Substitutions in a nanobody against a DUF2441 domain-containing protein

Target, the DUF2441 domain-containing protein: MEQYTTYRVKGKEIGLTFLFKYTLNGDLNGFEVAEGVLEDKQMSWLFSPRFPATESLIKANWINNTDICSKFDISIKPADISFNAMWTIFEYKVGKLEAEKEYKKMKEAEIIECMIAIPGYLKHIRENSIAQIHLCRYISKKRYQDELPTSPKGKNENPLLRNLAYKKTEK

Starting nanobody: EVQLVESGGGLVQAGGSLRLFCAASGFTLSQYNIAWLRQAPGKRREWVALILPRSGTVYADSVKDRFTISRDNAKNTVSLQMNSLKPEDTAIYFCARGGPGGIDLWGQGTQVTVSS

Predicted starting complex, target first:
């Protein structure tokens, strides 16, 4: 399940609709012309520095821009940050009830921080042959705040790495 | 004095690959949005791919998963790797710079011909 916020920019009179998709980090994940065809003048206008390369830019420069909003309606579909979304991206589906209990204690900012960290955690443990911990412990011990090395030779060791025991036991 | 020069075009068989290059002179390419566009005979110019100053990339649906835009800051170039080419990819390919008021610099284009 992809977790992005989608900004739908629909022309009021112009037959154009843009979709701008941003990850939870605010990075551009996708851009689509969902309706219509870009003419040379529209391509020139769009592919200038006004192009909303980050979510911060679309919020700052498009949402409240009088000229843009006079010509376009902008609607927002927020990213799915539900427990089911987190459970899905974590992939190691053990201890669902305890994980959901821990999830319900989280503030929205903590949920977002956790979901942003999970892909990097999964990559790290796969690359270093580390057993994956249960989501409930990942949340309760705030492992999403660990400073994982970007390479196998990183100096900032995750406490998980120091206590790793290879196990495939559930629960 | 500022210019964009495309290269790497040619004739290729369907299913083949080709890599295009866009070299910038007179300015630092990494500070701008750089787009690849194409124009087939008798058709309207269409965008193909866009690379943003911070390495964000976006693609037209027709080329998504087949084409890859990338930037080499040391060589001041942008490239377009084109895989799984189809006859409908036949076109003149242009690179363009996105300036404050819109696209303000175009290359002369390079021909790509995909034979069936």

The site on the target includes a helical stretch with Met43, Ser44 and Phe47, a strand with Phe31 and Glu32, and loop residues including Leu28, Glu39, Ser48, Pro49, Phe51 and Ala53. The nanobody meets it with all three CDR loops and part of its framework. Numbering is sequential along each chain and follows no antibody scheme. None of these binders has been made or tested; all structures and binding effects are computed.

1. The binder's Leu52, in CDR2, rests against the target's Phe51 and Ala53. Would changing Leu52 to Arg hurt how this binder sticks to the target? Prediction: Yes, it is expected to hurt badly. The mutant cannot be placed reliably on the target, so its contacts are unknown. A long, charged side chain probably suits this nonpolar patch poorly. The starting design stays.

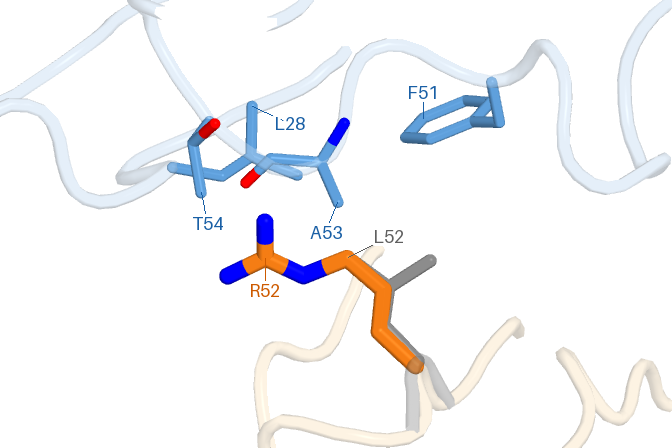
Leu52 to Arg, overlaid on the earlier pose near target Leu28, Phe51, Ala53 and Thr54, with the old side chain gray, the new one orange and the target's residues blue. Each close-up shows one of several predicted models, with close polar atoms joined by dashes; the description keeps to bonds found in a majority of the models.

2. The binder's Val58, in CDR2, touches the target's Leu28 and Phe31. Which better describes the Val58 to Leu mutant: a stronger binder than the starting design, or a weaker one? Prediction: Neither; it should bind about equally well. Leucine keeps those neighbors and also reaches the target's Gly30 and Phe51, but the wider contact brings no apparent benefit. Valine is retained.

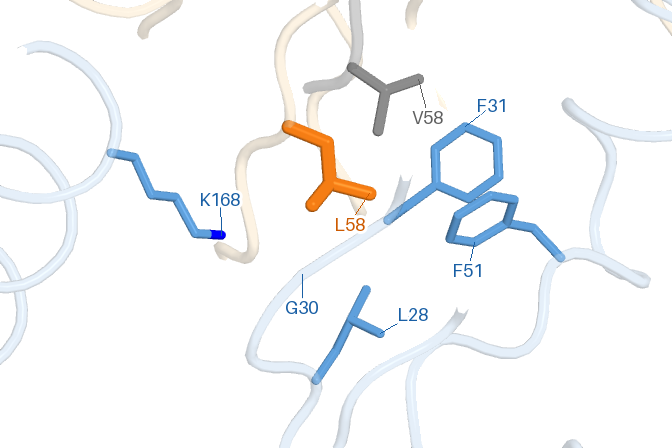
Val58 to Leu, with target Leu28, Gly30, Phe31, Phe51 and Lys168.

3. The binder's Gly56, in CDR2, makes no steady contact with the target. Briefly, what does Gly56 to Thr do to binding? Prediction: Improves it greatly. Threonine settles against the target's Leu28. Its short, branched side chain probably supplies nonpolar contact that glycine cannot, and it may also steady the loop. This mutant becomes the best design so far.

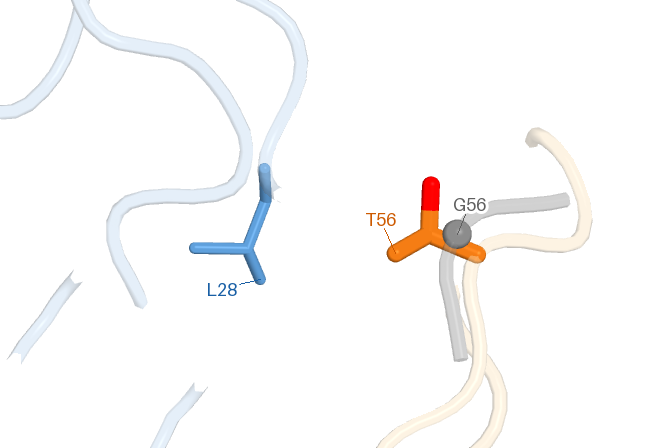
Gly56 to Thr, with target Leu28.

4. The binder's Ser55, next to the new threonine, has no lasting contact with the target. Does the Ser55 to Gly mutant gain or lose affinity? Prediction: It gains affinity. Glycine makes no steady contact either, so contacts do not explain the gain. It may let CDR2 turn in a way that serine disfavors. Gly55 is carried forward with Thr56.

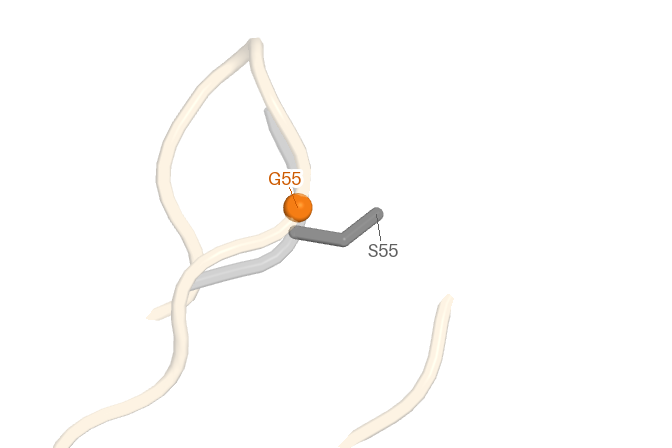
Ser55 to Gly, with no target residue close enough to be drawn.

5. With Gly55 and Thr56 in place, the binder's Val58 touches just Phe31 on the target. Would Val58 to Leu hurt binding in this setting? Prediction: Yes, it is expected to hurt. Leucine again reaches the target's Leu28, Gly30, Phe31 and Phe51, yet a previously neutral substitution now carries a cost. With Thr56 already beside Leu28, the altered loop may have less room for it. Valine stays.

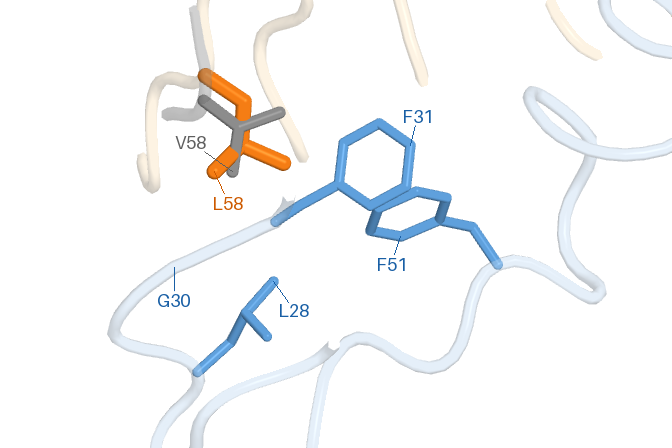
Val58 to Leu, with target Leu28, Gly30, Phe31 and Phe51.

6. The binder's Gly98, in CDR3, grazes the target's Phe47, Ser48 and Pro49. Is the Gly98 to Leu mutant a stronger binder than the best design so far, or a weaker one? Prediction: A much weaker one. No dependable arrangement of the complex emerges. The loop may pass too close to the target to fit a bulky side chain, or may need glycine's backbone freedom. Gly98 is kept.

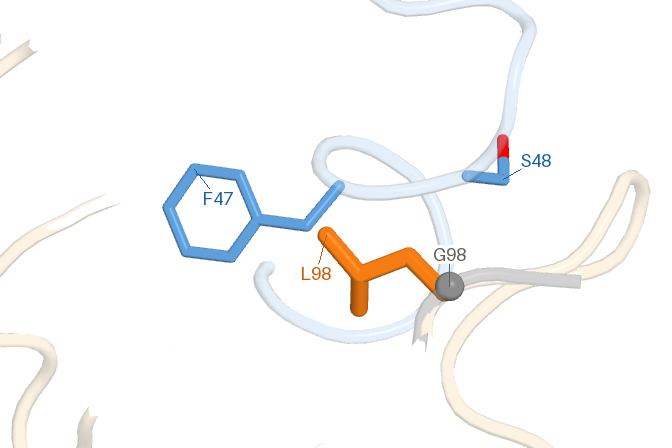
Gly98 to Leu, overlaid on the earlier pose near target Phe47 and Ser48.

7. The binder's Leu52 still lies against the target's Phe51 and Ala53. In brief, how does Leu52 to Val affect binding? Prediction: Essentially no effect. The shorter valine keeps Ala53 but loses Phe51. Meanwhile the binder's Val58 picks up Phe51 and its Arg54 meets the target's Thr54, which may compensate. Taken with the arginine mutant, this suggests that nonpolar character matters more here than exact size. Leu52 remains.

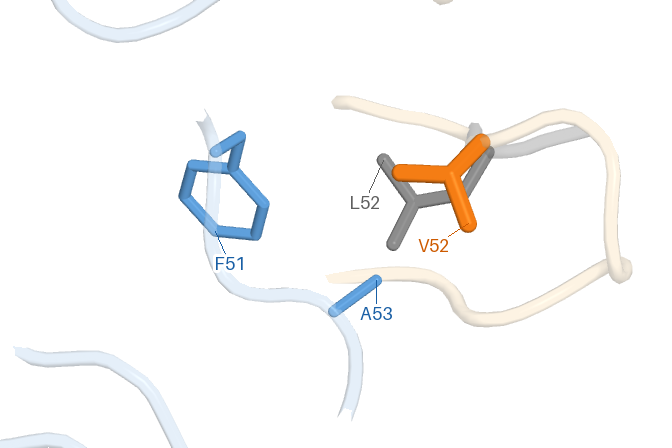
Leu52 to Val, with target Phe51 and Ala53.

8. The binder's Thr56 sits against the target's Leu28. Does the Thr56 to Phe mutant gain or lose affinity? Prediction: It loses a great deal. The ring touches Leu28 and extends to the target's Asn29 and Gly30, so the loss is not for want of contact. Accommodating so large a group may push CDR2 out of its preferred position. Threonine is kept.

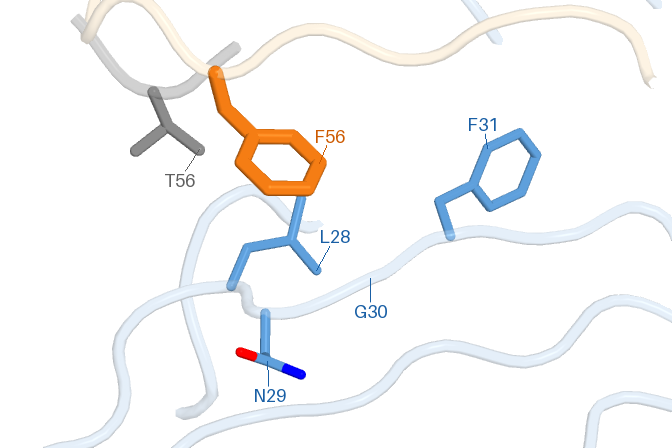
Thr56 to Phe, with target Leu28, Asn29, Gly30 and Phe31.

9. Start again from the binder's Thr56 and its contact with the target's Leu28. Would Thr56 to Asp hurt binding? Prediction: Yes, it should hurt severely. Aspartate holds no steady contact with the target. It is close to threonine in size, but its charged carboxylate prefers water and is probably a poor partner for leucine. Thr56 stays, as the only residue tried here that is both compact and able to offer a methyl group.

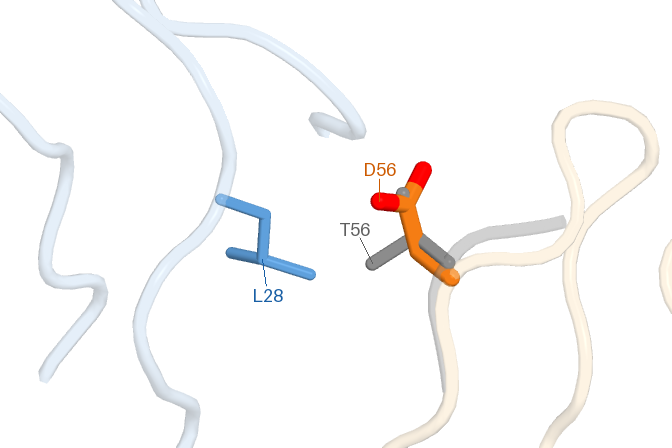
Thr56 to Asp, with target Leu28.

10. The binder's Gly99, in CDR3, brushes the target's Ser48 and Pro49. Which describes the Gly99 to Ser mutant: stronger than the best design so far, or weaker? Prediction: Far weaker. Serine brushes the same residues, and the binder's Pro100 gains contact with Pro49. However, the binder's Asn33 loses its hydrogen bond to the target's Phe47 backbone, and Thr56 leaves Leu28. Even a small side chain here appears to shift how the whole nanobody sits. Gly99 is retained.

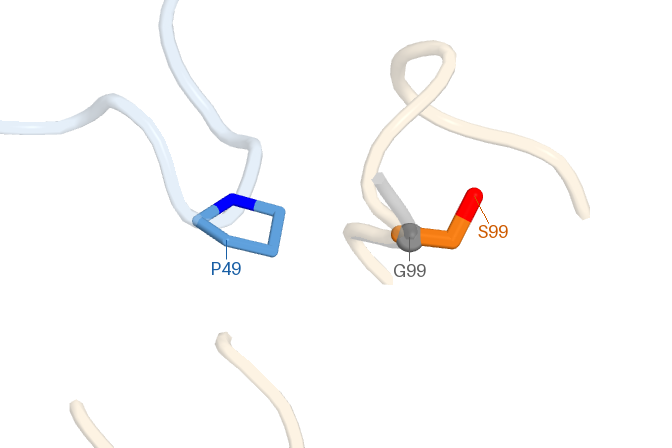
Gly99 to Ser, with target Pro49.

11. The binder's Gly102, also in CDR3, lightly touches the target's Ser44 and Ser48. Briefly, what does Gly102 to Pro do to binding? Prediction: Impairs it greatly. The mutant has no trustworthy bound structure. Proline restricts the backbone and removes its amide hydrogen, which may disturb the loop just before the binder's Ile103 hydrogen-bonds to Ser44. The substitution is dropped.

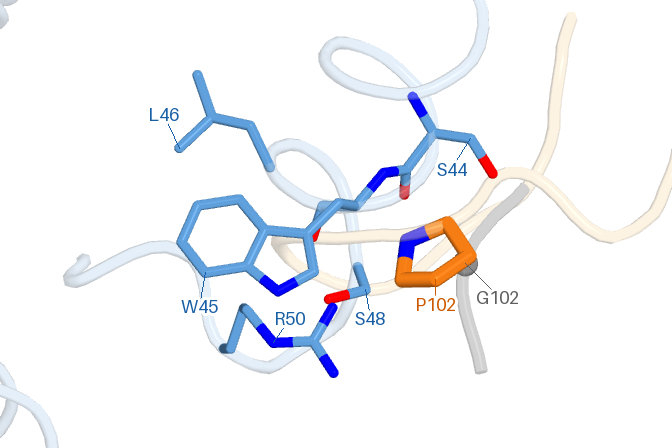
Gly102 to Pro, overlaid on the earlier pose near target Ser44, Trp45, Leu46, Ser48 and Arg50.

12. Return to the binder's Gly98, which skims the target's Phe47, Ser48 and Pro49. Does the Gly98 to Met mutant gain or lose affinity? Prediction: It loses heavily. As with leucine, its placement on the target is uncertain. Methionine is unbranched and more flexible, so the shared result suggests that the trouble is bulk, or the loss of glycine itself. Gly98 stays.

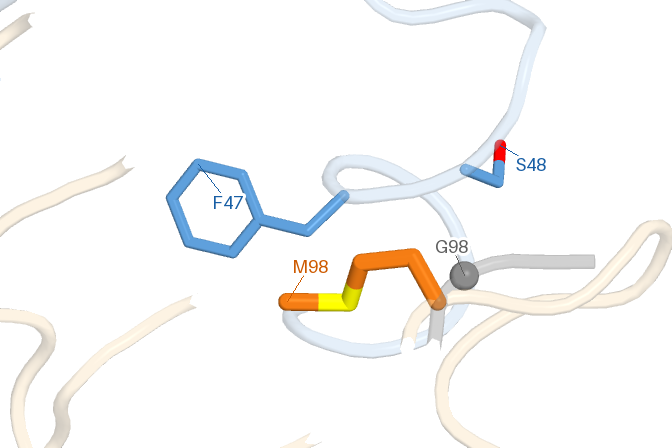
Gly98 to Met, overlaid on the earlier pose near target Phe47 and Ser48.

13. The binder's Asn33, in CDR1, hydrogen-bonds to the target's backbone at Phe47 and Ser48. Would Asn33 to Tyr hurt binding? Prediction: Yes, a large loss is expected. Tyrosine lies against the target's Ser48, Pro49 and Phe51, but the hydrogen bonds are gone. A ring probably cannot replace a short amide that fits the exposed backbone. Asparagine is kept.

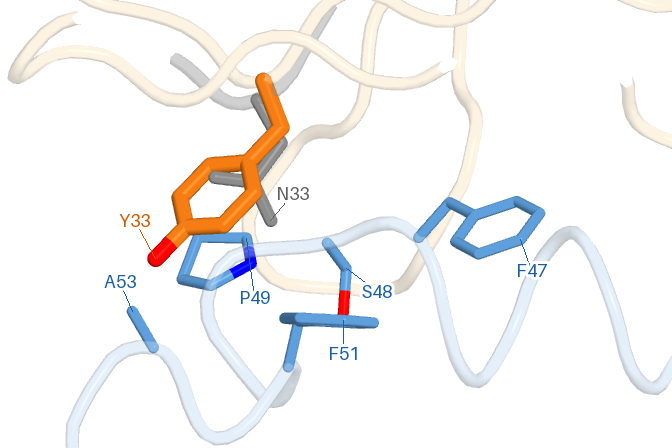
Asn33 to Tyr, with target Phe47, Ser48, Pro49, Phe51 and Ala53.

14. The binder's Leu50, in CDR2, nestles against the target's Phe47 and Phe51. Is the Leu50 to Asp mutant stronger than the best design so far, or weaker? Prediction: Much weaker. No convincing complex is found. The substitution likely gives up a good hydrophobic fit and asks a charge to shed its water beside aromatic rings. Leu50 remains.

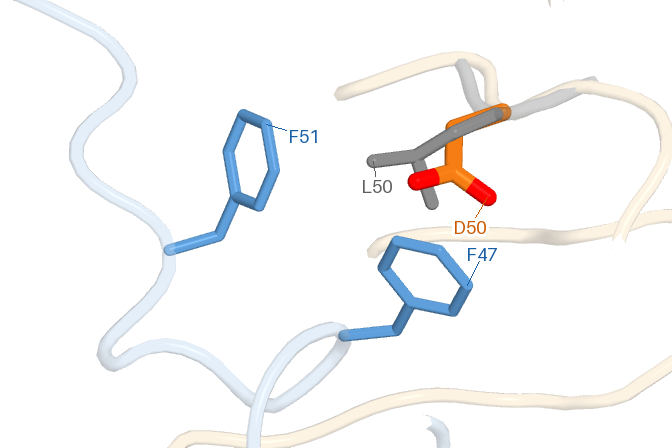
Leu50 to Asp, overlaid on the earlier pose near target Phe47 and Phe51.

15. The binder's Ile103, in CDR3, leans on the target's Ser44 and hydrogen-bonds to it through the backbone. In brief, how does Ile103 to Leu affect binding? Prediction: Improves it. The direct backbone-to-backbone bond is lost, but leucine still touches Ser44, keeps a backbone hydrogen bond to it, and now reaches the target's Met43. Branching farther from the backbone probably fits this helix better. Leu103 joins Gly55 and Thr56 in the best design so far.

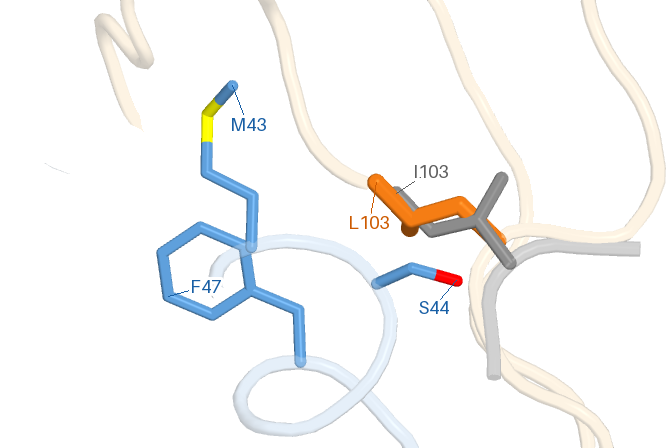
Ile103 to Leu, with target Met43, Ser44 and Phe47.

16. The binder's Tyr59, in CDR2, has only glancing contact with the target's Phe31. Does the Tyr59 to Phe mutant gain or lose affinity? Prediction: Neither; affinity should be about unchanged. Phenylalanine makes the same faint contact, suggesting that the hydroxyl contributes little. Tyrosine is retained.

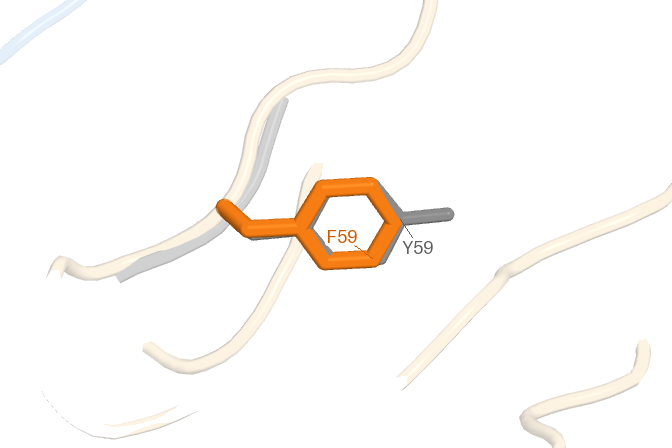
Tyr59 to Phe, with no target residue close enough to be drawn.

The best design overall carries Ser55 to Gly, Gly56 to Thr and Ile103 to Leu. It is predicted to bind far better than the starting nanobody, and its interface is modelled with confidence.

Final nanobody: EVQLVESGGGLVQAGGSLRLFCAASGFTLSQYNIAWLRQAPGKRREWVALILPRGTTVYADSVKDRFTISRDNAKNTVSLQMNSLKPEDTAIYFCARGGPGGLDLWGQGTQVTVSS

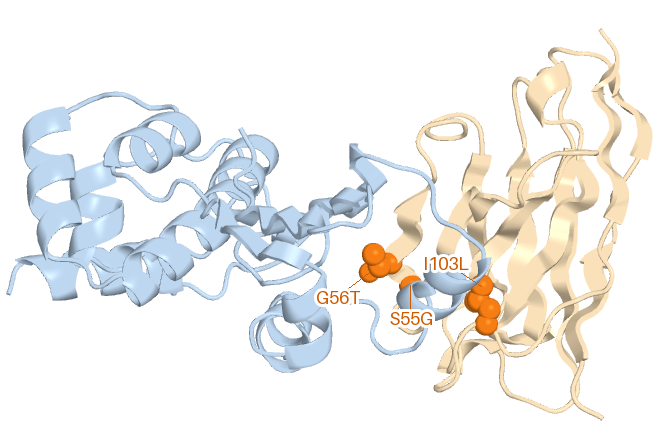
The whole final complex, with the target pale blue, the binder pale orange and the side chains that differ from the start as orange spheres.

Against this target, the predictions favor modestly sized side chains on a largely nonpolar surface. The binder's Leu50 covers the target's Phe47 and Phe51, leucine or valine at 52 meets Ala53, Val58 meets Phe31, and Leu103 reaches Met43 and Ser44. Compact Thr56 suits the target's Leu28, and glycine is preferred to serine beside it at 55. Polar anchoring comes from the binder's Asn33, bonded to the target's backbone at Phe47 and Ser48, and from the backbone at 103, bonded to Ser44.

The framework contributes too, although no mutant probes it. The binder's Trp47 lies against the target's Phe31, Leu38, Met43 and Phe47, its Leu37 touches Met43, and its Arg44 forms a salt bridge with Glu39. The binder's Asp61 remains near the target's like-charged Glu32, with unknown effect.

The predictions argue against charged residues at binder positions 50, 52 and 56, aromatic rings at 33 and 56, and leucine at 58 once Gly55 and Thr56 are present. They favor keeping the CDR3 glycines at 98, 99 and 102, where every replacement tried is computed to weaken binding sharply. Above all, they favor a side chain that fits its place over one that merely touches more of the target.